Substitutions in a nanobody modelled against a clostridial ubiquitin-like domain

The starting design is a 126-residue nanobody (VHH) that sits against a ubiquitin-like domain-containing protein from Clostridia, mainly through its CDR3 loop.

Target sequence: METIIVELFVPATSSTFDFQLPSTGRVCDIVNEIIRILEATQQNLQFDKELPVLCDLEHGRSLNPAAFIAQTGIHDGSRLMLI

Starting nanobody: EVQLVESGGGLVQAGDSLRLSCTASGRTSSIGAAAWFRQAPGKEREFVSVINSADGKTDYADSVRGRFSISADSAKNTVYLQMNSLKPEDTAVYYCAVTYLYLVGLLGDEKSYHHWGQGTQVTVSS

Predicted structure:
Amino acid sequence: METIIVELFVPATSSTFDFQLPSTGRVCDIVNEIIRILEATQQNLQFDKELPVLCDLEHGRSLNPAAFIAQTGIHDGSRLMLI
Amino acid sequence: EVQLVESGGGLVQAGDSLRLSCTASGRTSSIGAAAWFRQAPGKEREFVSVINSADGKTDYADSVRGRFSISADSAKNTVYLQMNSLKPEDTAVYYCAVTYLYLVGLLGDEKSYHHWGQGTQVTVSS
Repeated sequence: METIIVELFVPATSSTFDFQLPSTGRVCDIVNEIIRILEATQQNLQFDKELPVLCDLEHGRSLNPAAFIAQTGIHDGSRLMLI
Repeated sequence: EVQLVESGGGLVQAGDSLRLSCTASGRTSSIGAAAWFRQAPGKEREFVSVINSADGKTDYADSVRGRFSISADSAKNTVYLQMNSLKPEDTAVYYCAVTYLYLVGLLGDEKSYHHWGQGTQVTVSS
């Protein structure tokens, strides 16, 4: 099983986090799990109920929430942003 | 949704061994890590051991290092905890937990896990 470790910048925290992500599944599901972890582990962090956008900083584009992660071009070492 | 069932608990004497099993069903692909936690009566749940699914690396709480061993059988969707040289202070309910993704460095934190089994009791008598 291959893992993907990414650098995730979260402007709401002014911080960058290293996340291990699954290589399968949909972007929207991955974002929801990221939000749950960040809200549980980071003080005073709360996202609105609207799904934040996951952006690929290397290619300057947002990821389609309905796409499968395997089809997005995200790889080990990708730089992402969650807004 | 993944469902986790622990088994293998029981009553044993100090010095004995037990092997716990945690079998996953449902959404089992792409599990990133599996861990064991335990909760003794009147205490907070504490980390016991973790296995990283990608590279097979393991880690242990200091209190069990050298006595417990975590392993996985991916063909059976099962994670094991081999507990040797059991002591009365190992008495607890043991919980299996999994996560599909995690913050690097926080696999020992129970907040990294969103999916938990119901637990299996281990009682070690003197």

Numbering is sequential along each chain rather than by an antibody scheme. All structures and effects are computed by comparing predicted complexes, and none is measured.

In CDR3, the binder's Y102 and V104 form backbone hydrogen bonds with Q20 and D18 of a target strand. Its L101 and L103 cover a largely hydrophobic patch between that strand and a helix, including target F17, F19, L21, I30, I34 and I37. Binder L106, K111 and H114 rest on the helix at T41, A40 and R36, respectively. In CDR1, S30 hydrogen-bonds to target T24. All substitutions are in the binder, and each variant is built on the running best.

Once G32L is in the sequence, predicted affinity is higher. Glycine at this CDR1 position makes no steady contact, whereas leucine lies against target M1, T3, Q20, L21 and P22. The pose shifts, and binder L103 also reaches target T41. The added side chain probably buries surface that glycine leaves uncovered. This variant becomes the running best.

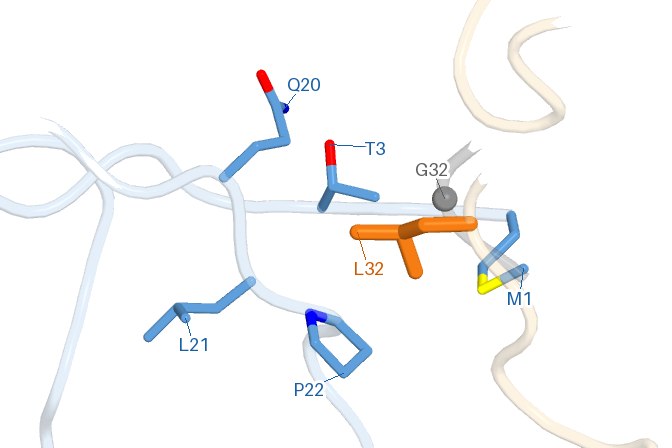
G32L is shown beside target M1, T3, Q20, L21 and P22, with the old side chain gray, the new one orange and the target's residues blue. In every panel, a dashed line is a polar contact in that particular model; a bond that most other predictions lack is treated as absent in the text.

For the L32G+V104I variant, we would expect binding on par with the running best's. Returning to glycine gives up the leucine's contacts, and binder R27 loses a salt bridge to target E33. In CDR3, I104 keeps the backbone bond to target D18 and trades contact with F19 for I5. Since the variant differs from the start only by V104I, isoleucine seems to offset the missing leucine. The running best is unchanged.

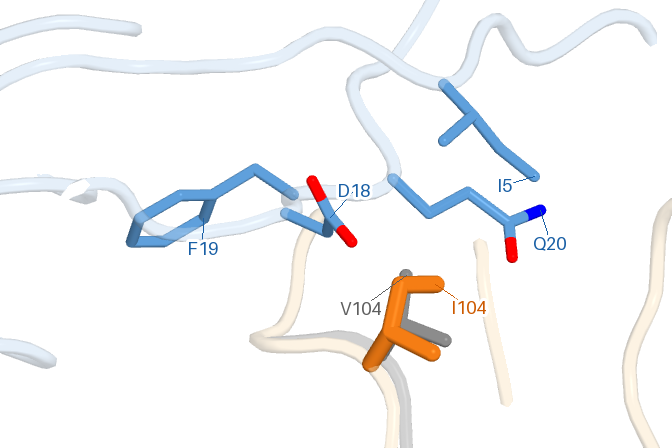
V104I is shown with target I5, D18, F19 and Q20.

I31L+L32Y renders the binder far less sticky toward the target in the prediction. Beforehand, CDR1 residue I31 only grazes target M1, while L32 fits against the target's N-terminus and strand. Afterward, the binder cannot be placed reliably. Tyrosine may be too bulky for that site, although I31L could also disturb the loop. Both are discarded.

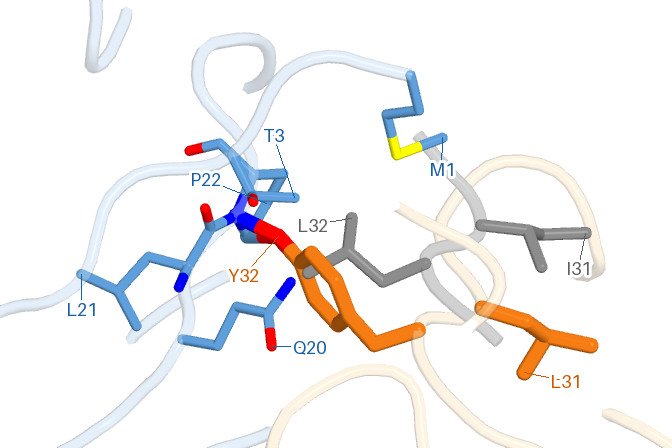
L32Y and I31L are shown with target M1, T3, Q20, L21 and P22.

With S30L+Y100L+L101S, predicted binding goes down. The binder adopts a different pose, in which L30 lacks the serine's hydrogen bond to target T24 and L100 lacks the tyrosine's contact with target E33. Binder S101 leaves the hydrophobic patch for target D18 and Q20. A small polar residue is a poor match for that patch, which is a plausible but unisolated cause. None is kept.

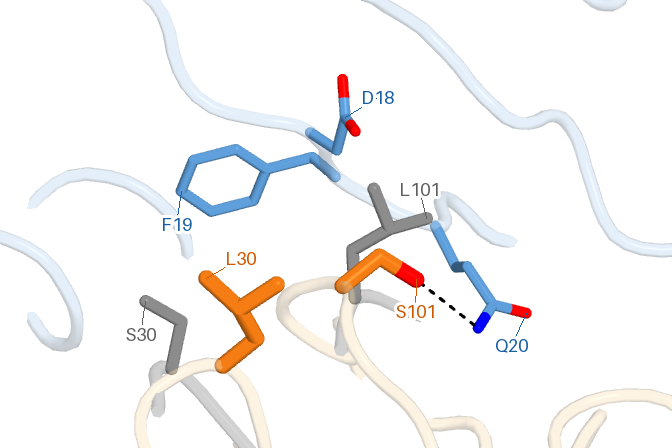
L101S and S30L are shown with target D18, F19 and Q20, the old binder laid onto the new pose.

The takeaway for L101V+V104R is that modelled binding improves. Valine retains contact with target L21, E33 and I34, though it covers less of the patch than leucine. Arginine keeps the backbone bond and packing at target D18, and brings a complementary charge near it. Binder H115 newly touches target E33 and hydrogen-bonds to R36, which may compensate for packing lost by binder L32 and L103. Neither substitution can be credited alone, and both enter the running best.

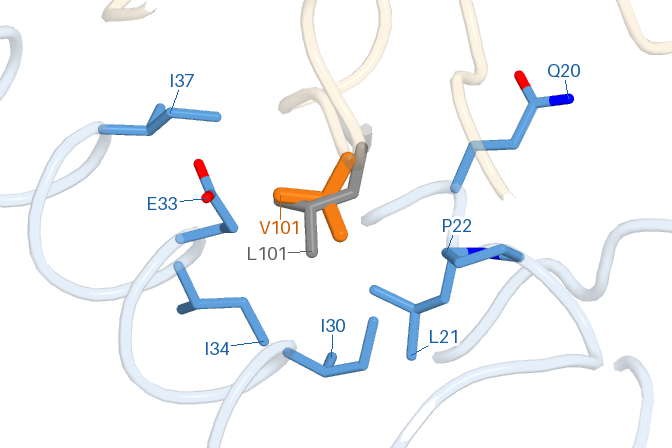
L101V is shown with target Q20, L21, P22, I30, E33, I34 and I37.

Once S30D+S112T is introduced, predicted affinity is much lower. Binder D30 still lies on target P22 but lacks the hydrogen bond to T24. In CDR3, T112 only brushes target I37, as serine does. The lost bond may contribute, but these modest contact changes do not explain so large a drop. The pair is dropped.

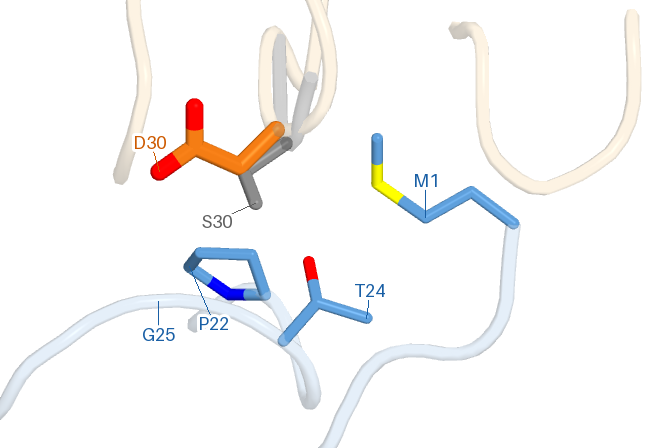
S30D is shown with target M1, P22, T24 and G25.

For the Y102T variant, we would expect weaker binding than the running best's. The backbone bond to target Q20 survives, but the tyrosine's additional hydrogen bond and its packing on that residue disappear. Binder L32 also loses target T3. Threonine is probably too small to cover the glutamine, and Y102 stays for the next variant.

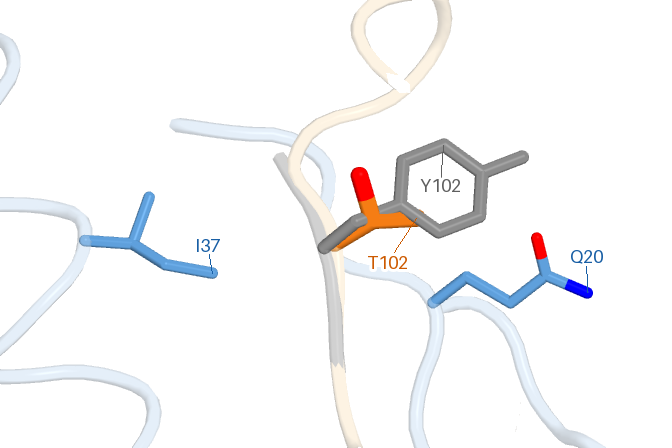
Y102T is shown with target Q20 and I37.

S30D+H114D is predicted to make the binder much less sticky. Binder D30 again lacks the bond to target T24. Where H114 rests on target R36 and I37, aspartate forms a salt bridge with R36 but sits close to the like-charged E33. Binder H115 loses its contacts with both charged residues. The new bridge apparently does not outweigh these costs here, so the running best stands.

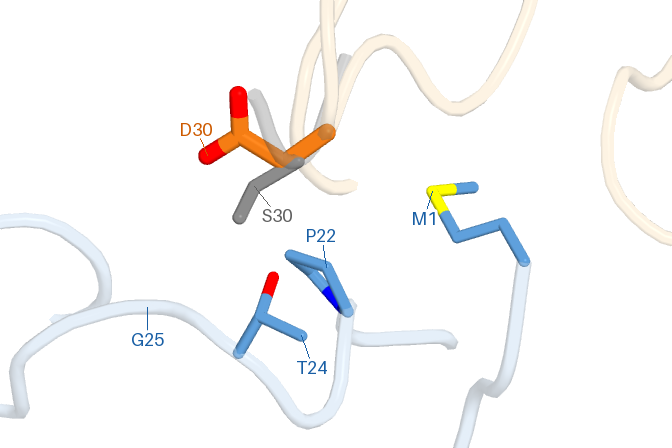
S30D is shown with target M1, P22, T24 and G25.

What happens with R27T+V101S is that predicted binding falls sharply. No dependable pose emerges. The pair removes both the salt bridge from CDR1 residue R27 to target E33 and the valine's packing on target L21, E33 and I34. This fits a need for a nonpolar residue at binder position 101, though the arginine's loss may matter as much. Neither is retained.

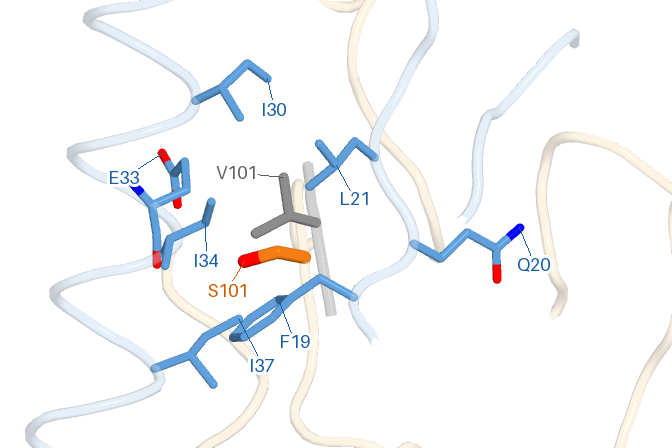
V101S is shown with target F19, Q20, L21, I30, E33, I34 and I37, the variant laid onto the earlier design's pose.

For S30D+Y102I+H114D, the takeaway is that computed binding improves. Isoleucine keeps both the backbone bond and the packing on target Q20, and binder N52 in CDR2 now hydrogen-bonds to that residue. Binder V101 gains target F19, and L32 regains target L21. The aspartates behave much as before, although D114 now also packs on target R36. Because S30D+H114D alone fares much worse, Y102I makes the difference in this background, perhaps by letting neighboring residues seat more closely. All three join the running best.

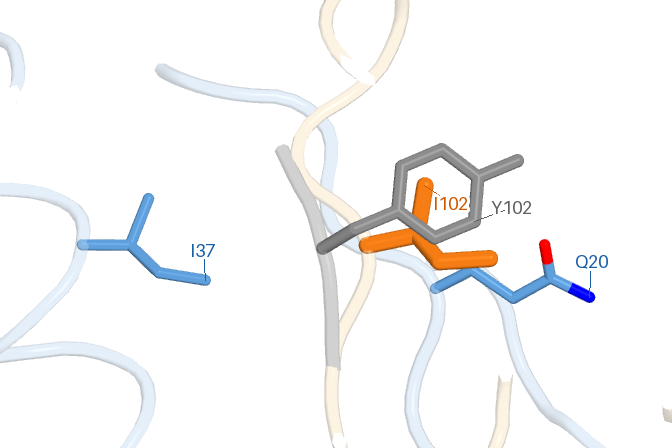
Y102I is shown with target Q20 and I37.

Once Y100E is in place, predicted affinity is far lower. The CDR3 tyrosine lies against target E33, whereas glutamate makes no steady contact, and binder D114 loses its salt bridge to target R36. Another negative charge near target E33 and binder D114 is probably repelled, and the ring's packing is lost as well. Y100 is retained.

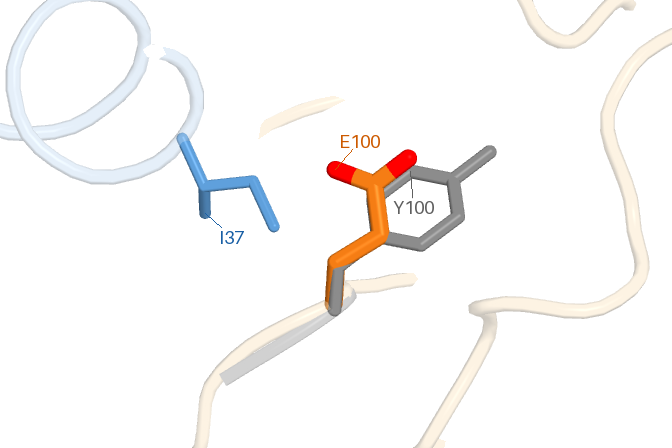
Y100E is shown with target I37, the old binder laid onto the new pose.

For the Y100L+R104K variant, expected binding is weaker than the running best's. Leucine still touches target E33. Lysine keeps the backbone bond to target D18 but not the salt bridge that arginine makes there in the running best. Binder R27 switches its salt bridge from target E33 to D29, and V101 loses target I37. The smaller side chain at position 100 or the lost bridge to D18 could be responsible. The pair is not adopted.

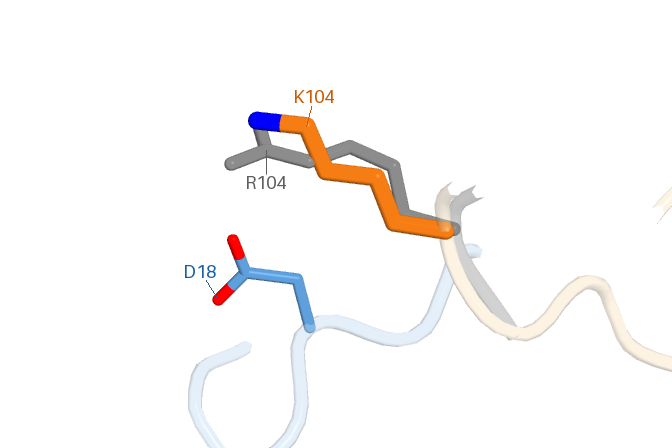
R104K is shown with target D18.

D30F+S112W leaves the binder far less sticky in the model. Beforehand, binder D30 rests on target P22 and S112 makes a backbone-mediated hydrogen bond to target R36. Afterward, the complex has no well-defined arrangement. Large aromatic rings may not fit at one or both sites, and both substitutions are set aside.

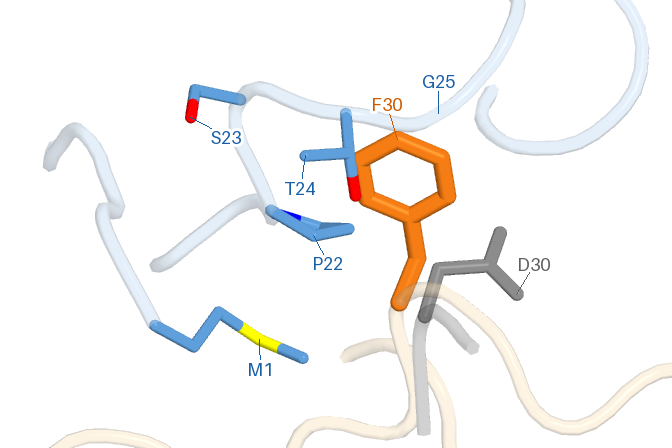
D30F is shown with target M1, P22, S23, T24 and G25, the variant laid onto the earlier design's pose.

With Y113R, predicted binding goes down steeply. This CDR3 tyrosine makes only glancing contact with target R36, yet the variant cannot be placed with confidence. Lost contacts hardly explain this. The tyrosine may support the loop's shape, or arginine may be repelled by target R36. The running best keeps Y113.

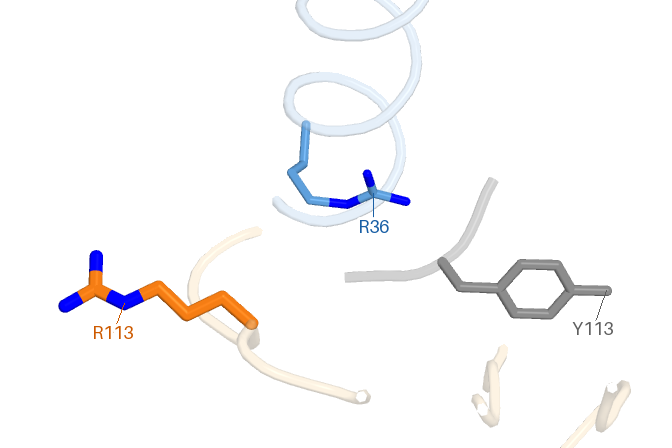
Y113R is shown with target R36, the variant laid onto the earlier design's pose.

The takeaway for R27G+D30V is that modelled binding deteriorates greatly. In the running best, these CDR1 residues supply a salt bridge to target E33 and packing on target P22, and the variant has no reliable pose. Glycine removes the charge and may loosen the loop, but its effect cannot be separated from the valine's. Neither is carried forward.

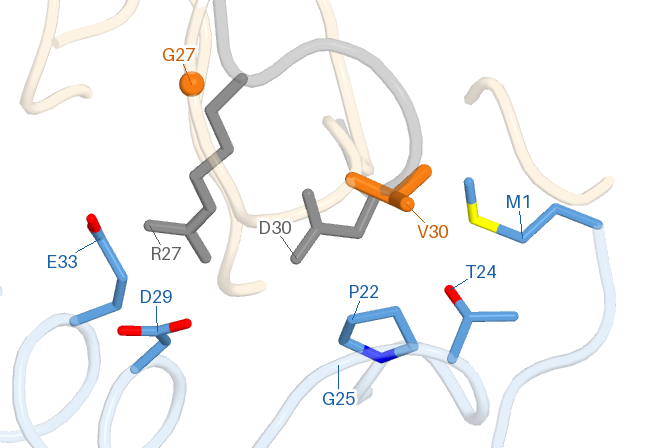
D30V and R27G are shown with target M1, P22, T24, G25, D29 and E33, the variant laid onto the earlier design's pose.

Once R27F+A54R is in the sequence, predicted affinity is much lower. The binder's placement again becomes uncertain. Phenylalanine cannot replace the salt bridge to target E33, and arginine may crowd a site where CDR2 residue A54 just reaches target M1, T3 and Q20. The running best is unchanged.

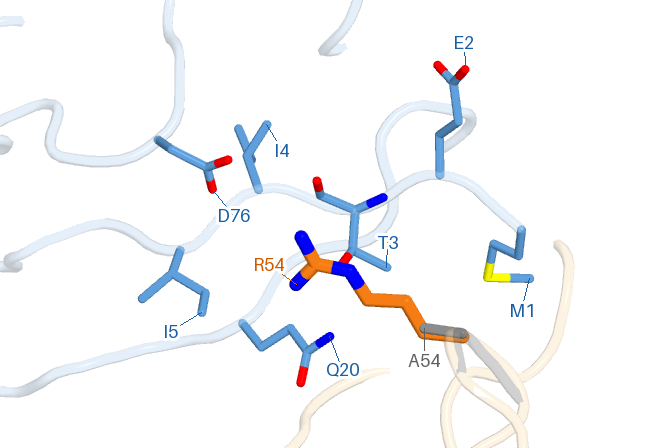
A54R is shown with target M1, E2, T3, I4, I5, Q20 and D76, the variant laid onto the earlier design's pose.

For the S53R+R104L variant, we would expect stronger binding than the running best's. In CDR2, R53 only skims target M1, as serine does. Leucine gives up the salt bridge to target D18 while keeping the backbone bond and packing, so that bridge appears dispensable. The contacts do not explain the gain or assign it to either substitution. Both are kept.

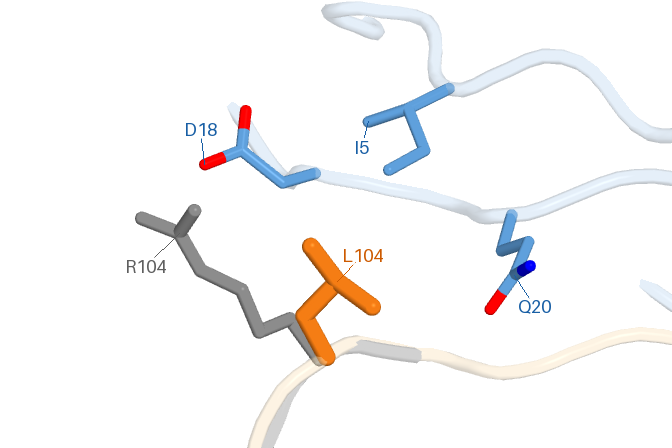
R104L is shown with target I5, D18 and Q20.

This last variant is the overall best, with a confidently modelled interface and far stronger predicted binding than the start. Relative to the start, it carries S30D+G32L+S53R+L101V+Y102I+V104L+H114D.

Final nanobody: EVQLVESGGGLVQAGDSLRLSCTASGRTSDILAAAWFRQAPGKEREFVSVINRADGKTDYADSVRGRFSISADSAKNTVYLQMNSLKPEDTAVYYCAVTYVILLGLLGDEKSYDHWGQGTQVTVSS

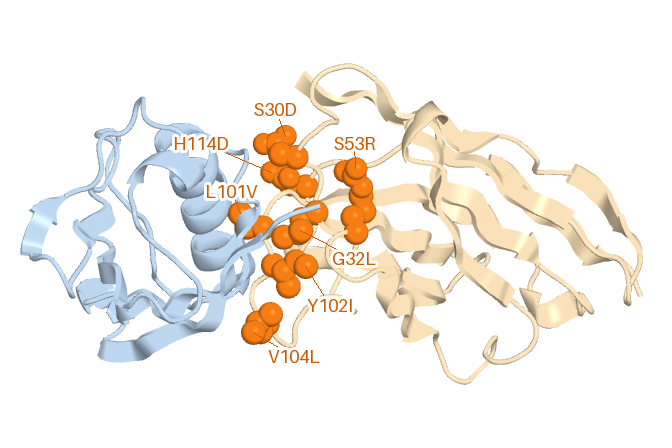
The whole final complex is shown with the target pale blue, the binder pale orange and side chains that differ from the start as orange spheres.

The predictions favor a binder whose CDR3 pairs with the target strand through backbone bonds from positions 102 and 104 to Q20 and D18. Position 102 suits a side chain large enough to cover target Q20, such as isoleucine, while position 104 accepts aliphatic residues or arginine. Nonpolar residues at binder 101 and 103 cover the patch around target F19, and leucine at binder 32 fills the site by target M1, Q20 and L21.

Along the target helix, the predictions favor keeping binder Y100 against E33, Y113 near R36, and R27 near the acidic D29 and E33, although R27 is only ever replaced alongside another change. Aspartates at binder 30 and 114, the latter bridging to target R36, are favorable only in a variant that also carries I102. Best avoided are glutamate at binder 100, threonine at 102 and arginine at 113. On the less direct evidence of combined substitutions, the predictions also disfavor serine at 101, leucine at 100, and bulky replacements such as F30, Y32, R54 and W112.